# Mutations in a minibinder against an AMMECR1 domain-containing protein

The target is a bacterial AMMECR1 domain-containing protein.

Target sequence: MRELTPQQGERLLRLARETIARRLGVGRGPDREMLDDEALQQRCGCFVTLKLAGQLRGCIGNLEPVGPLGESVMRNAESAAFHDHRFAPLTPEEFVRINLDISILTPAVRLDYRDGADLCRRLRPDIDGVILRADGAQATFLPQVWEQLPNPADFLDHLCLKAGLPKSAWRGGRLEISIYQVRSFSERQQ

Starting minibinder: MTLLEQMKEEFKKADPKDYKKLFKKEARRLFFADDEELSDGYQFRDFSLEALEFLEEVYEAAEKQ

The predicted pose of the binder on its target:
């Protein structure tokens, strides 16, 4: 993954905000030249998070790159604002009060481990994002989830639940586990 | 009514024999955005502790059957 500068992170944040503004009819949308930055053309997963008064208001992302990073940010921003079914579509009144965060994922790497106990030892709290895969099920937790679930066993129990698997499914050591790291950019607090 | 509130109502009305099916359905609805414009199964909803705690409640109820 090509390292992003703070200025490039700010550009991604503007890209996301302007995409939402266009959909709400309160802005013209992003300049086409914003997408010309070579670093924004790299292919990586990303999540766009909206918060309102410090509370989650929407968060959508992709693990596998579908296209260039800039385009993924635009799609995920629109989806987080209007298609996150945990929330109603974002309103113009909410839009002026939200804060945006963008998480850029490193490529996921398969984690080799011997059993559940070994898996717990290998995961790094506050560092690793974790992808769990089994036939017909897939889920991830971003590294930020460790803040609420700092114990690896609890983290894995809940990740299994998120995937629709039995809580203890990871203990047998047979699940496919991949890890990644995240570079995050957040809008300044107003 | 939020999706989570909707799911809680469905759980209250459900026959206990259906809890295993409900658990799998609700996990998918809550965290995978593959049912509409987020097709292809590549977009994901992030973490919600409240949602996971509810899902755990359904899971545990299903295990008692």
């Amino acid at each position: 993954m090509r390292e992003l500068t703070p200025q490039q992170g700010e550009r991604l944040l503007r890209l996301a905000r302007e995409t939402i503004a266009r959909r709400l009819g309160v802005g013209r949308g992003p300049d086409r030249e914003m997408l010309d930055d070579e670093a924004l053309q790299q292919r990586c997963g990303c999540f766009v998070t909206l918060k309102l008064a410090g509370q989650l208001r929407g968060c959508i992302g992709n693990l596998e790159p579908v296209g260039p990073l800039g385009e993924s940010v635009m799609r995920n921003a629109e989806s987080a604002a209007f298609h996150d079914h945990r929330f109603a579509p974002l309103t113009p009144e909410e839009f002026v009060r939200i804060n945006l965060d963008i998480s850029i994922l490193t490529p996921a790497v398969r984690l080799d481990y011997r059993d559940g106990a070994d898996l717990c030892r290998r995961l790094r709290p506050d560092i690793d994002g974790v992808i769990l895969r089994a036939d017909g099920a897939q889920a991830t937790f971003l590294p930020q989830v460790w803040e609420q679930l700092p114990n690896p066993a609890d983290f894995l129990d809940h990740l299994c639940l998120k995937a629709g698997l039995p809580k203890s499914a990871w203990r047998g050591g047979r699940l496919e586990i991949s890890i990644y790291q995240v570079r995050s950019f957040s809008e300044r607090q107003q | 009514m939020t999706l989570l509130e909707q799911m809680k109502e469905e759980f209250k009305k459900a026959d206990p024999k259906d809890y295993k099916k409900l658990f799998k359905k609700e996990a998918r609805r809550l965290f995978f955005a593959d049912d509409e414009e987020l097709s292809d199964g590549y977009q994901f909803r992030d973490f919600s502790l409240e949602a996971l705690e509810f899902l755990e409640e359904v899971y545990e109820a299903a295990e008692k059957q």

All structures and binding effects described here were predicted by computer, and none is a laboratory result.

## Variant 1: Glu60Asp

Glu60Asp had a roughly neutral predicted effect relative to the starting design, which remained the reference, meaning the best design so far. Neither acid held a lasting contact with the target from this position in binder helix 3, so shortening the side chain probably had little to disturb.

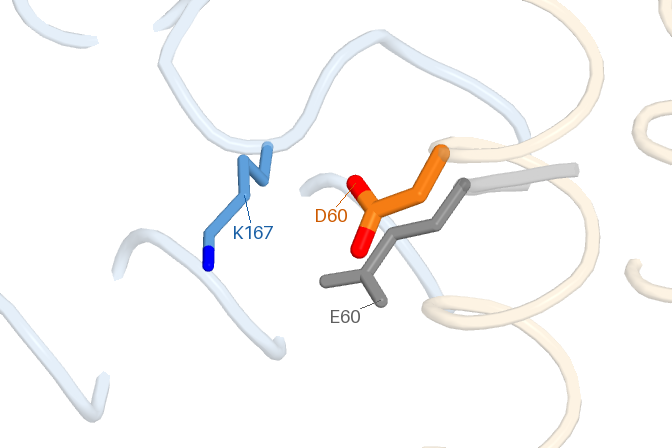
Glu60Asp near target Lys167, with the old side chain gray, the new one orange and target residues blue. Each close-up shows one of several predicted models, with close polar atoms joined by dashes; the text counts only contacts that most of the models share.

## Variant 2: Ala27Leu and Phe47Tyr

Together, Ala27Leu and Phe47Tyr had a strongly negative predicted effect. Ala27, in binder helix 2, had grazed target Leu161, Lys162 and Gly164, while the binder's loop residue Phe47 had rested against target Phe141, Val145, Gln148 and Leu149. The variant could not be placed reliably. Crowding by leucine or a hydroxyl in a largely nonpolar patch could have been responsible.

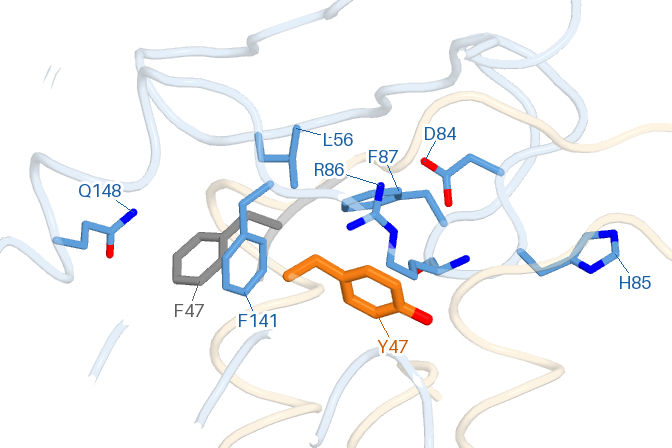
Phe47Tyr near target Phe141 and Gln148, with the variant laid onto the earlier pose.

## Variant 3: Phe47Glu

The predicted effect of Phe47Glu was strongly negative, and the reference stood. A carboxylate replaced the ring that had covered target Phe141, Val145 and Leu149, and no dependable binding geometry emerged. In this background, losing that hydrophobic contact apparently went uncompensated.

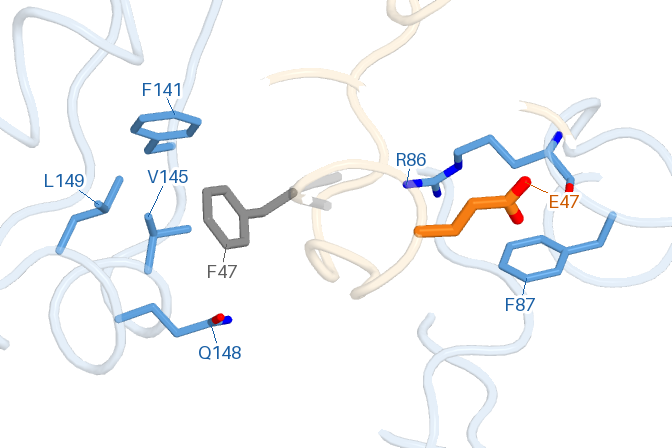
Phe47Glu near target Phe141, Val145 and Leu149, with the variant laid onto the earlier pose.

## Variant 4: Ala27Tyr

Ala27Tyr also produced a large negative predicted effect. Alanine's methyl group had just reached target Leu161, Lys162 and Gly164, and with tyrosine the binder's placement became uncertain. Both variants that enlarged this residue fared badly, suggesting limited room.

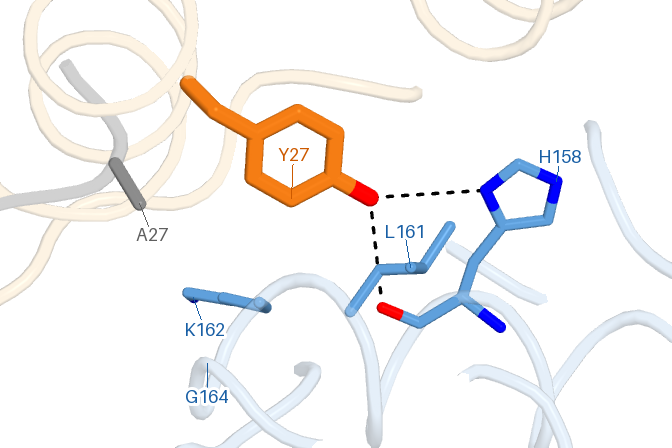
Ala27Tyr beside target His158, Leu161, Lys162 and Gly164.

## Variant 5: Arg45Gln

Arg45Gln was about neutral in the prediction and was not kept. The binder's loop arginine had formed a salt bridge with target Asp84 and a hydrogen bond with His85, but lay near the like-charged Arg86. The binder repositioned, and glutamine settled against target Phe47, Thr140, Phe141 and Leu142, hydrogen-bonding to the Thr140 backbone. New contacts and relief from repulsion may have offset the losses.

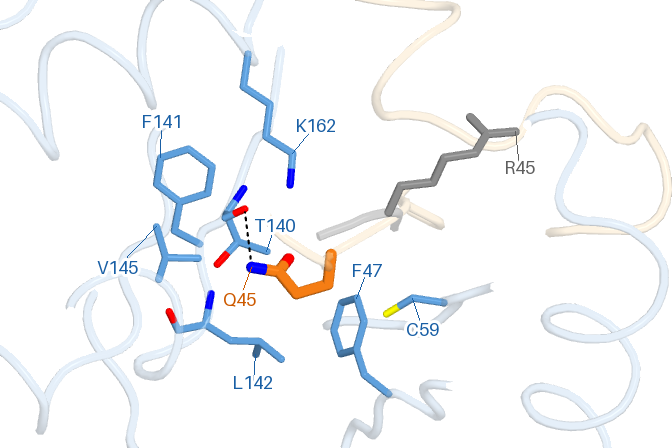
Arg45Gln near target Phe47, Thr140, Phe141 and Leu142, with the old binder laid onto the new pose.

## Variant 6: Glu26Ile and Phe47Glu

Combining Glu26Ile with Phe47Glu had a strongly positive predicted effect, and this variant became the reference. The binder moved, and Glu47 exchanged the old hydrophobic contacts for a salt bridge with target Lys51, a hydrogen bond with Gln144 and a backbone hydrogen bond to Gln148. Binder Phe32 also gained contact with target Lys162, and binder Tyr42 with target Gly61 and Asn62.

Phe47Glu alone had been strongly negative, so Ile26 made the difference in that background. Yet position 26, in helix 2, had no persistent target contact before or after, leaving the rescue unexplained. An effect on the binder's own fold is one possibility.

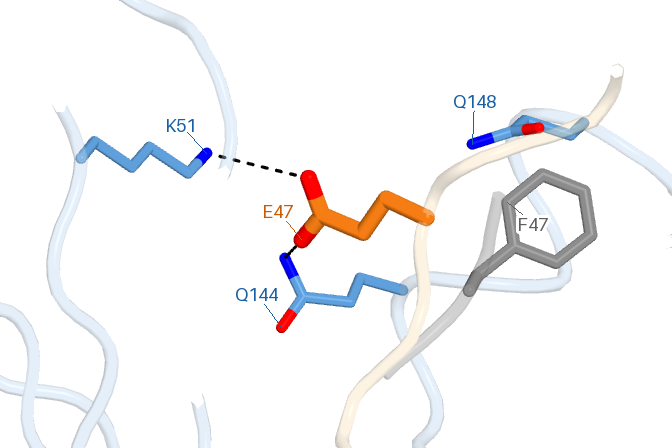
Phe47Glu near target Lys51, Gln144 and Gln148, with the old binder laid onto the new pose.

## Variant 7: Phe23Ile

Against the new reference, the predicted effect of Phe23Ile was strongly negative. Phe23, in binder helix 2, had lain against target Leu161 and Gly164. Isoleucine kept neither contact, and the binder shifted. A shorter, branched side chain probably could not replace a flat ring on this surface.

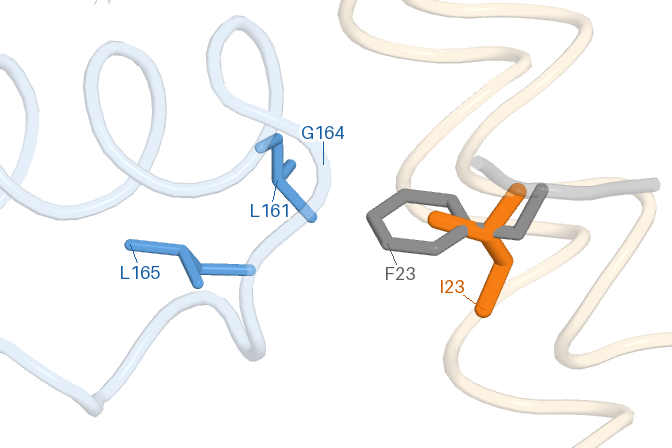
Phe23Ile beside target Leu161, Gly164 and Leu165.

## Variant 8: Phe23Tyr

For Phe23Tyr, the predicted effect was again large and negative. Tyrosine retained the contacts with target Leu161 and Gly164 and added hydrogen bonds to the backbone of Leu161 and Leu165. However, the binder moved, separating its Phe32 from target Gln138 and its Phe44 from target Ile60. Accommodating the hydroxyl may have cost more than the new bonds returned.

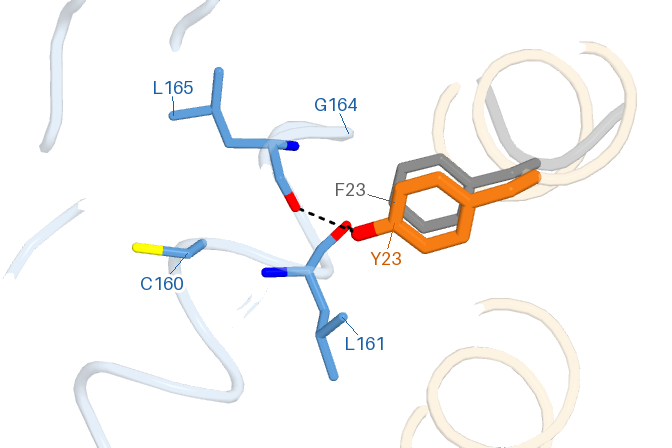
Phe23Tyr beside target Cys160, Leu161, Gly164 and Leu165.

## Variant 9: Phe44Tyr

Phe44Tyr had a positive predicted effect and joined Ile26 and Glu47 in the reference. The binder's loop phenylalanine had leaned on target Ile60, Asp84 and Arg86, whereas tyrosine only brushed target Phe47, Cys59, Ile60 and Lys162. Binder Leu3 gained contact with target His85, but other contacts disappeared, so the interface offered no clear explanation for the gain.

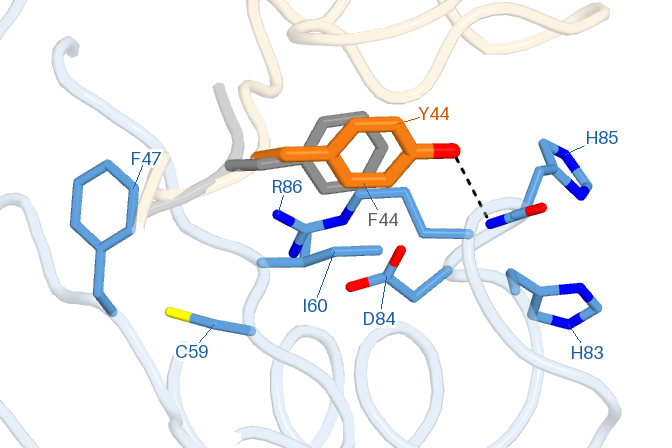
Phe44Tyr near target Phe47, Cys59, Ile60, Asp84 and Arg86.

## Variant 10: Glu47Ala and Glu56Pro

Pairing Glu47Ala with Glu56Pro gave a strongly negative predicted effect. In the current reference, the backbone of binder Glu47 hydrogen-bonded to target Gln148. Binder Glu56 hydrogen-bonded to target His158, touched Leu161 and formed a salt bridge with Lys167. The variant had no trustworthy modelled arrangement. Proline removed that charge and could have distorted helix 3, although neither mutation was tested alone.

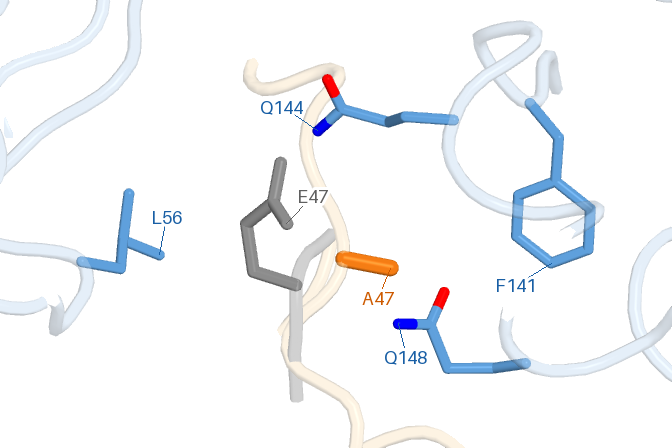
Glu47Ala near target Leu56, Phe141, Gln144 and Gln148.

## Variant 11: Tyr42Phe and Glu47Phe

The predicted effect of Tyr42Phe with Glu47Phe was negative. Binder position 42, in the loop, stayed only loosely associated with target Gly61 and Asn62, now also skimming Leu63 and Gln138. The restored binder Phe47 returned to target Phe141, Val145, Gln148 and Leu149, but the backbone hydrogen bonds from binder positions 47 and 49 to Gln148 were lost. Refilling the hydrophobic patch was not enough, though either mutation could have caused the decline.

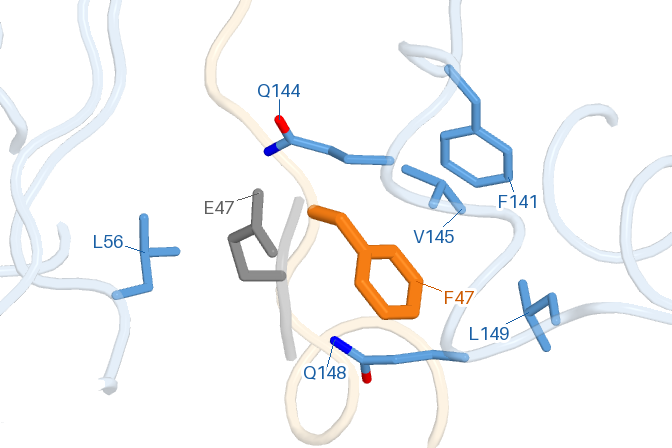
Glu47Phe near target Phe141, Val145, Gln148 and Leu149.

## Variant 12: Tyr44Leu

Tyr44Leu had a large negative predicted effect. Leucine lost tyrosine's light contacts around target Cys59 and Ile60. Binder Leu3, Phe32 and Glu47 also lost interactions with target Arg86, Lys162 and Gln148, respectively. An aromatic ring at position 44 may have helped organize the loop, a role leucine could not fill.

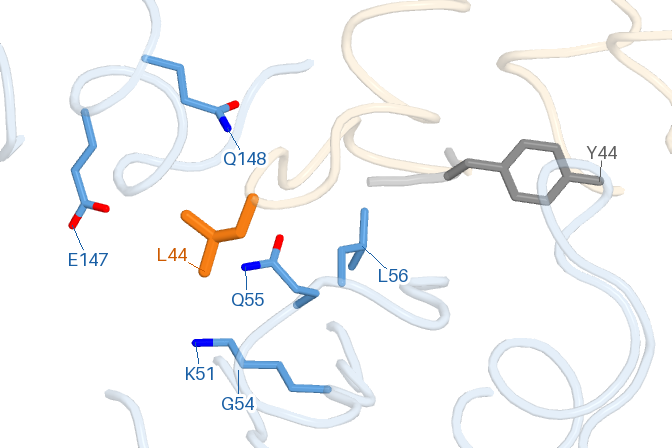
Tyr44Leu near target Lys51, Leu56 and Gln148, with the old binder laid onto the new pose.

## Variant 13: Leu49Tyr

With Leu49Tyr, the predicted effect was negative. Leu49, in binder helix 3, had touched target Gln148 and hydrogen-bonded to it through the backbone. Tyrosine reached both Gln148 and Leu149, but that bond disappeared, as did the one from binder Glu47. The bulkier ring may have displaced the backbone from its partner.

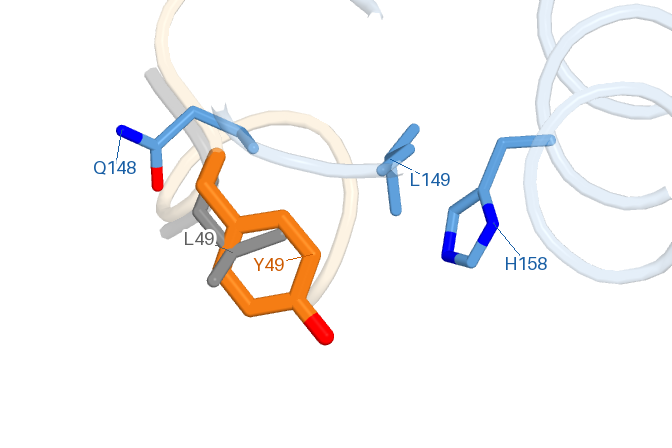
Leu49Tyr beside target Gln148, Leu149 and His158.

## Variant 14: Tyr59Val

The prediction for Tyr59Val showed a strongly negative effect. From binder helix 3, tyrosine had spanned target Leu161, Pro166 and Lys167 and hydrogen-bonded to the Lys167 backbone. Valine reached only Leu161, and binder Glu60 lost the salt bridge it had by then formed with Lys167. This target loop seemed to need tyrosine's reach, and perhaps its hydroxyl.

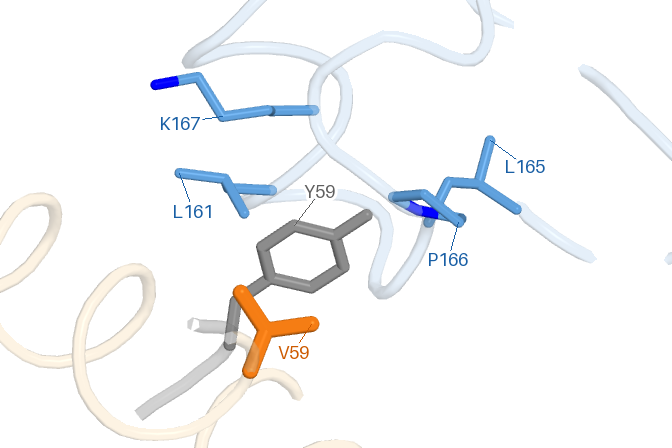
Tyr59Val beside target Leu161, Leu165, Pro166 and Lys167.

## Variant 15: Ala27Gly and Gln43Lys

Ala27Gly and Gln43Lys jointly had a negative predicted effect. Glycine gave up alanine's slight contact with target Leu161, Lys162 and Gly164, and might have loosened helix 2. In the binder loop, Gln43 had made a backbone-to-backbone hydrogen bond with target Gly61, which Lys43 merely grazed. Either loss could have contributed.

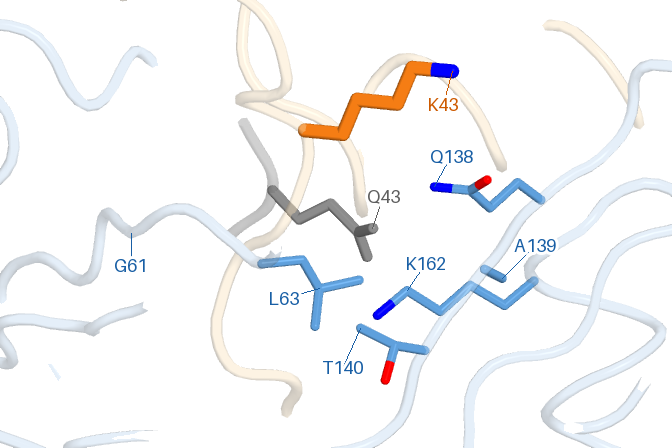
Gln43Lys near target Gly61, Leu63, Gln138 and Lys162.

## Variant 16: Gly41Thr

Gly41Thr came out essentially neutral in its predicted effect and was not carried forward. Where the binder's loop glycine had made no lasting contact, threonine formed a main-chain hydrogen bond with the backbone of target Leu63. Binder Glu47 and Leu49 lost their bonds to target Gln148, and binder Leu3 left target His85, perhaps cancelling the gain.

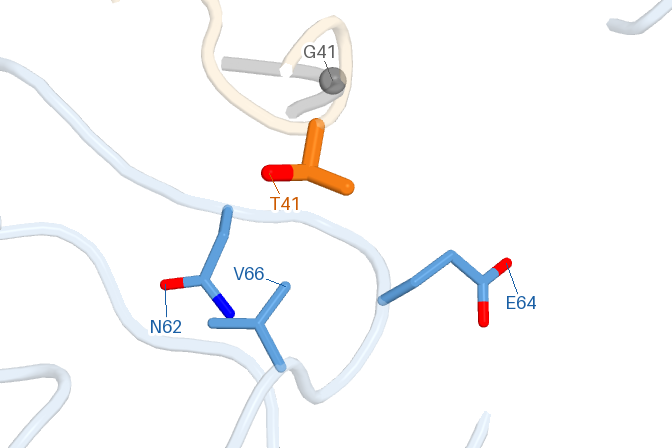
Gly41Thr near target Asn62, Glu64 and Val66.

## The final design

The best design was variant 9, carrying Glu26Ile, Phe44Tyr and Phe47Glu. Its predicted effect relative to the start was strongly positive, and its interface was modelled with confidence.

Final sequence: MTLLEQMKEEFKKADPKDYKKLFKKIARRLFFADDEELSDGYQYRDESLEALEFLEEVYEAAEKQ

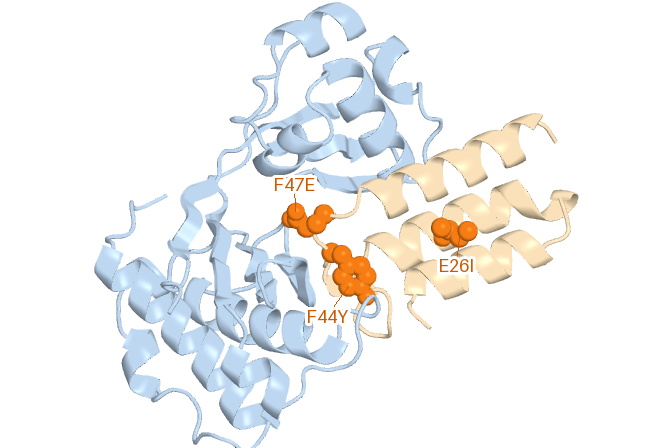
The final complex, with the target pale blue, the binder pale orange and side chains differing from the start shown as orange spheres.

## What the predictions favor for this target

The predictions favored close packing around target Leu161 and the following loop, with phenylalanine at binder position 23, a small alanine at 27 and tyrosine at 59. Binder Glu56 and Glu60 complemented target Lys167, although position 60 tolerated aspartate in the starting design. Further hydrophobic contacts came from binder Phe31 and Phe32 against target Lys162, Leu52 against target Phe141 and His158, and Leu55 against target Leu161.

Around the binder loop, the favored design used backbone hydrogen bonds from Gln43 to target Gly61, and from Glu47 and Leu49 to target Gln148. Position 44 did best with an aromatic residue, preferably tyrosine. Glu47 was favorable only alongside Ile26, a reminder to judge mutations in their sequence background.

The predictions argued against shrinking positions 23, 44 or 59, placing tyrosine at 23, 27 or 49, and, less certainly, putting proline at 56. Added hydrogen bonds brought no predicted benefit at positions 23 and 41, where contacts elsewhere were lost in exchange.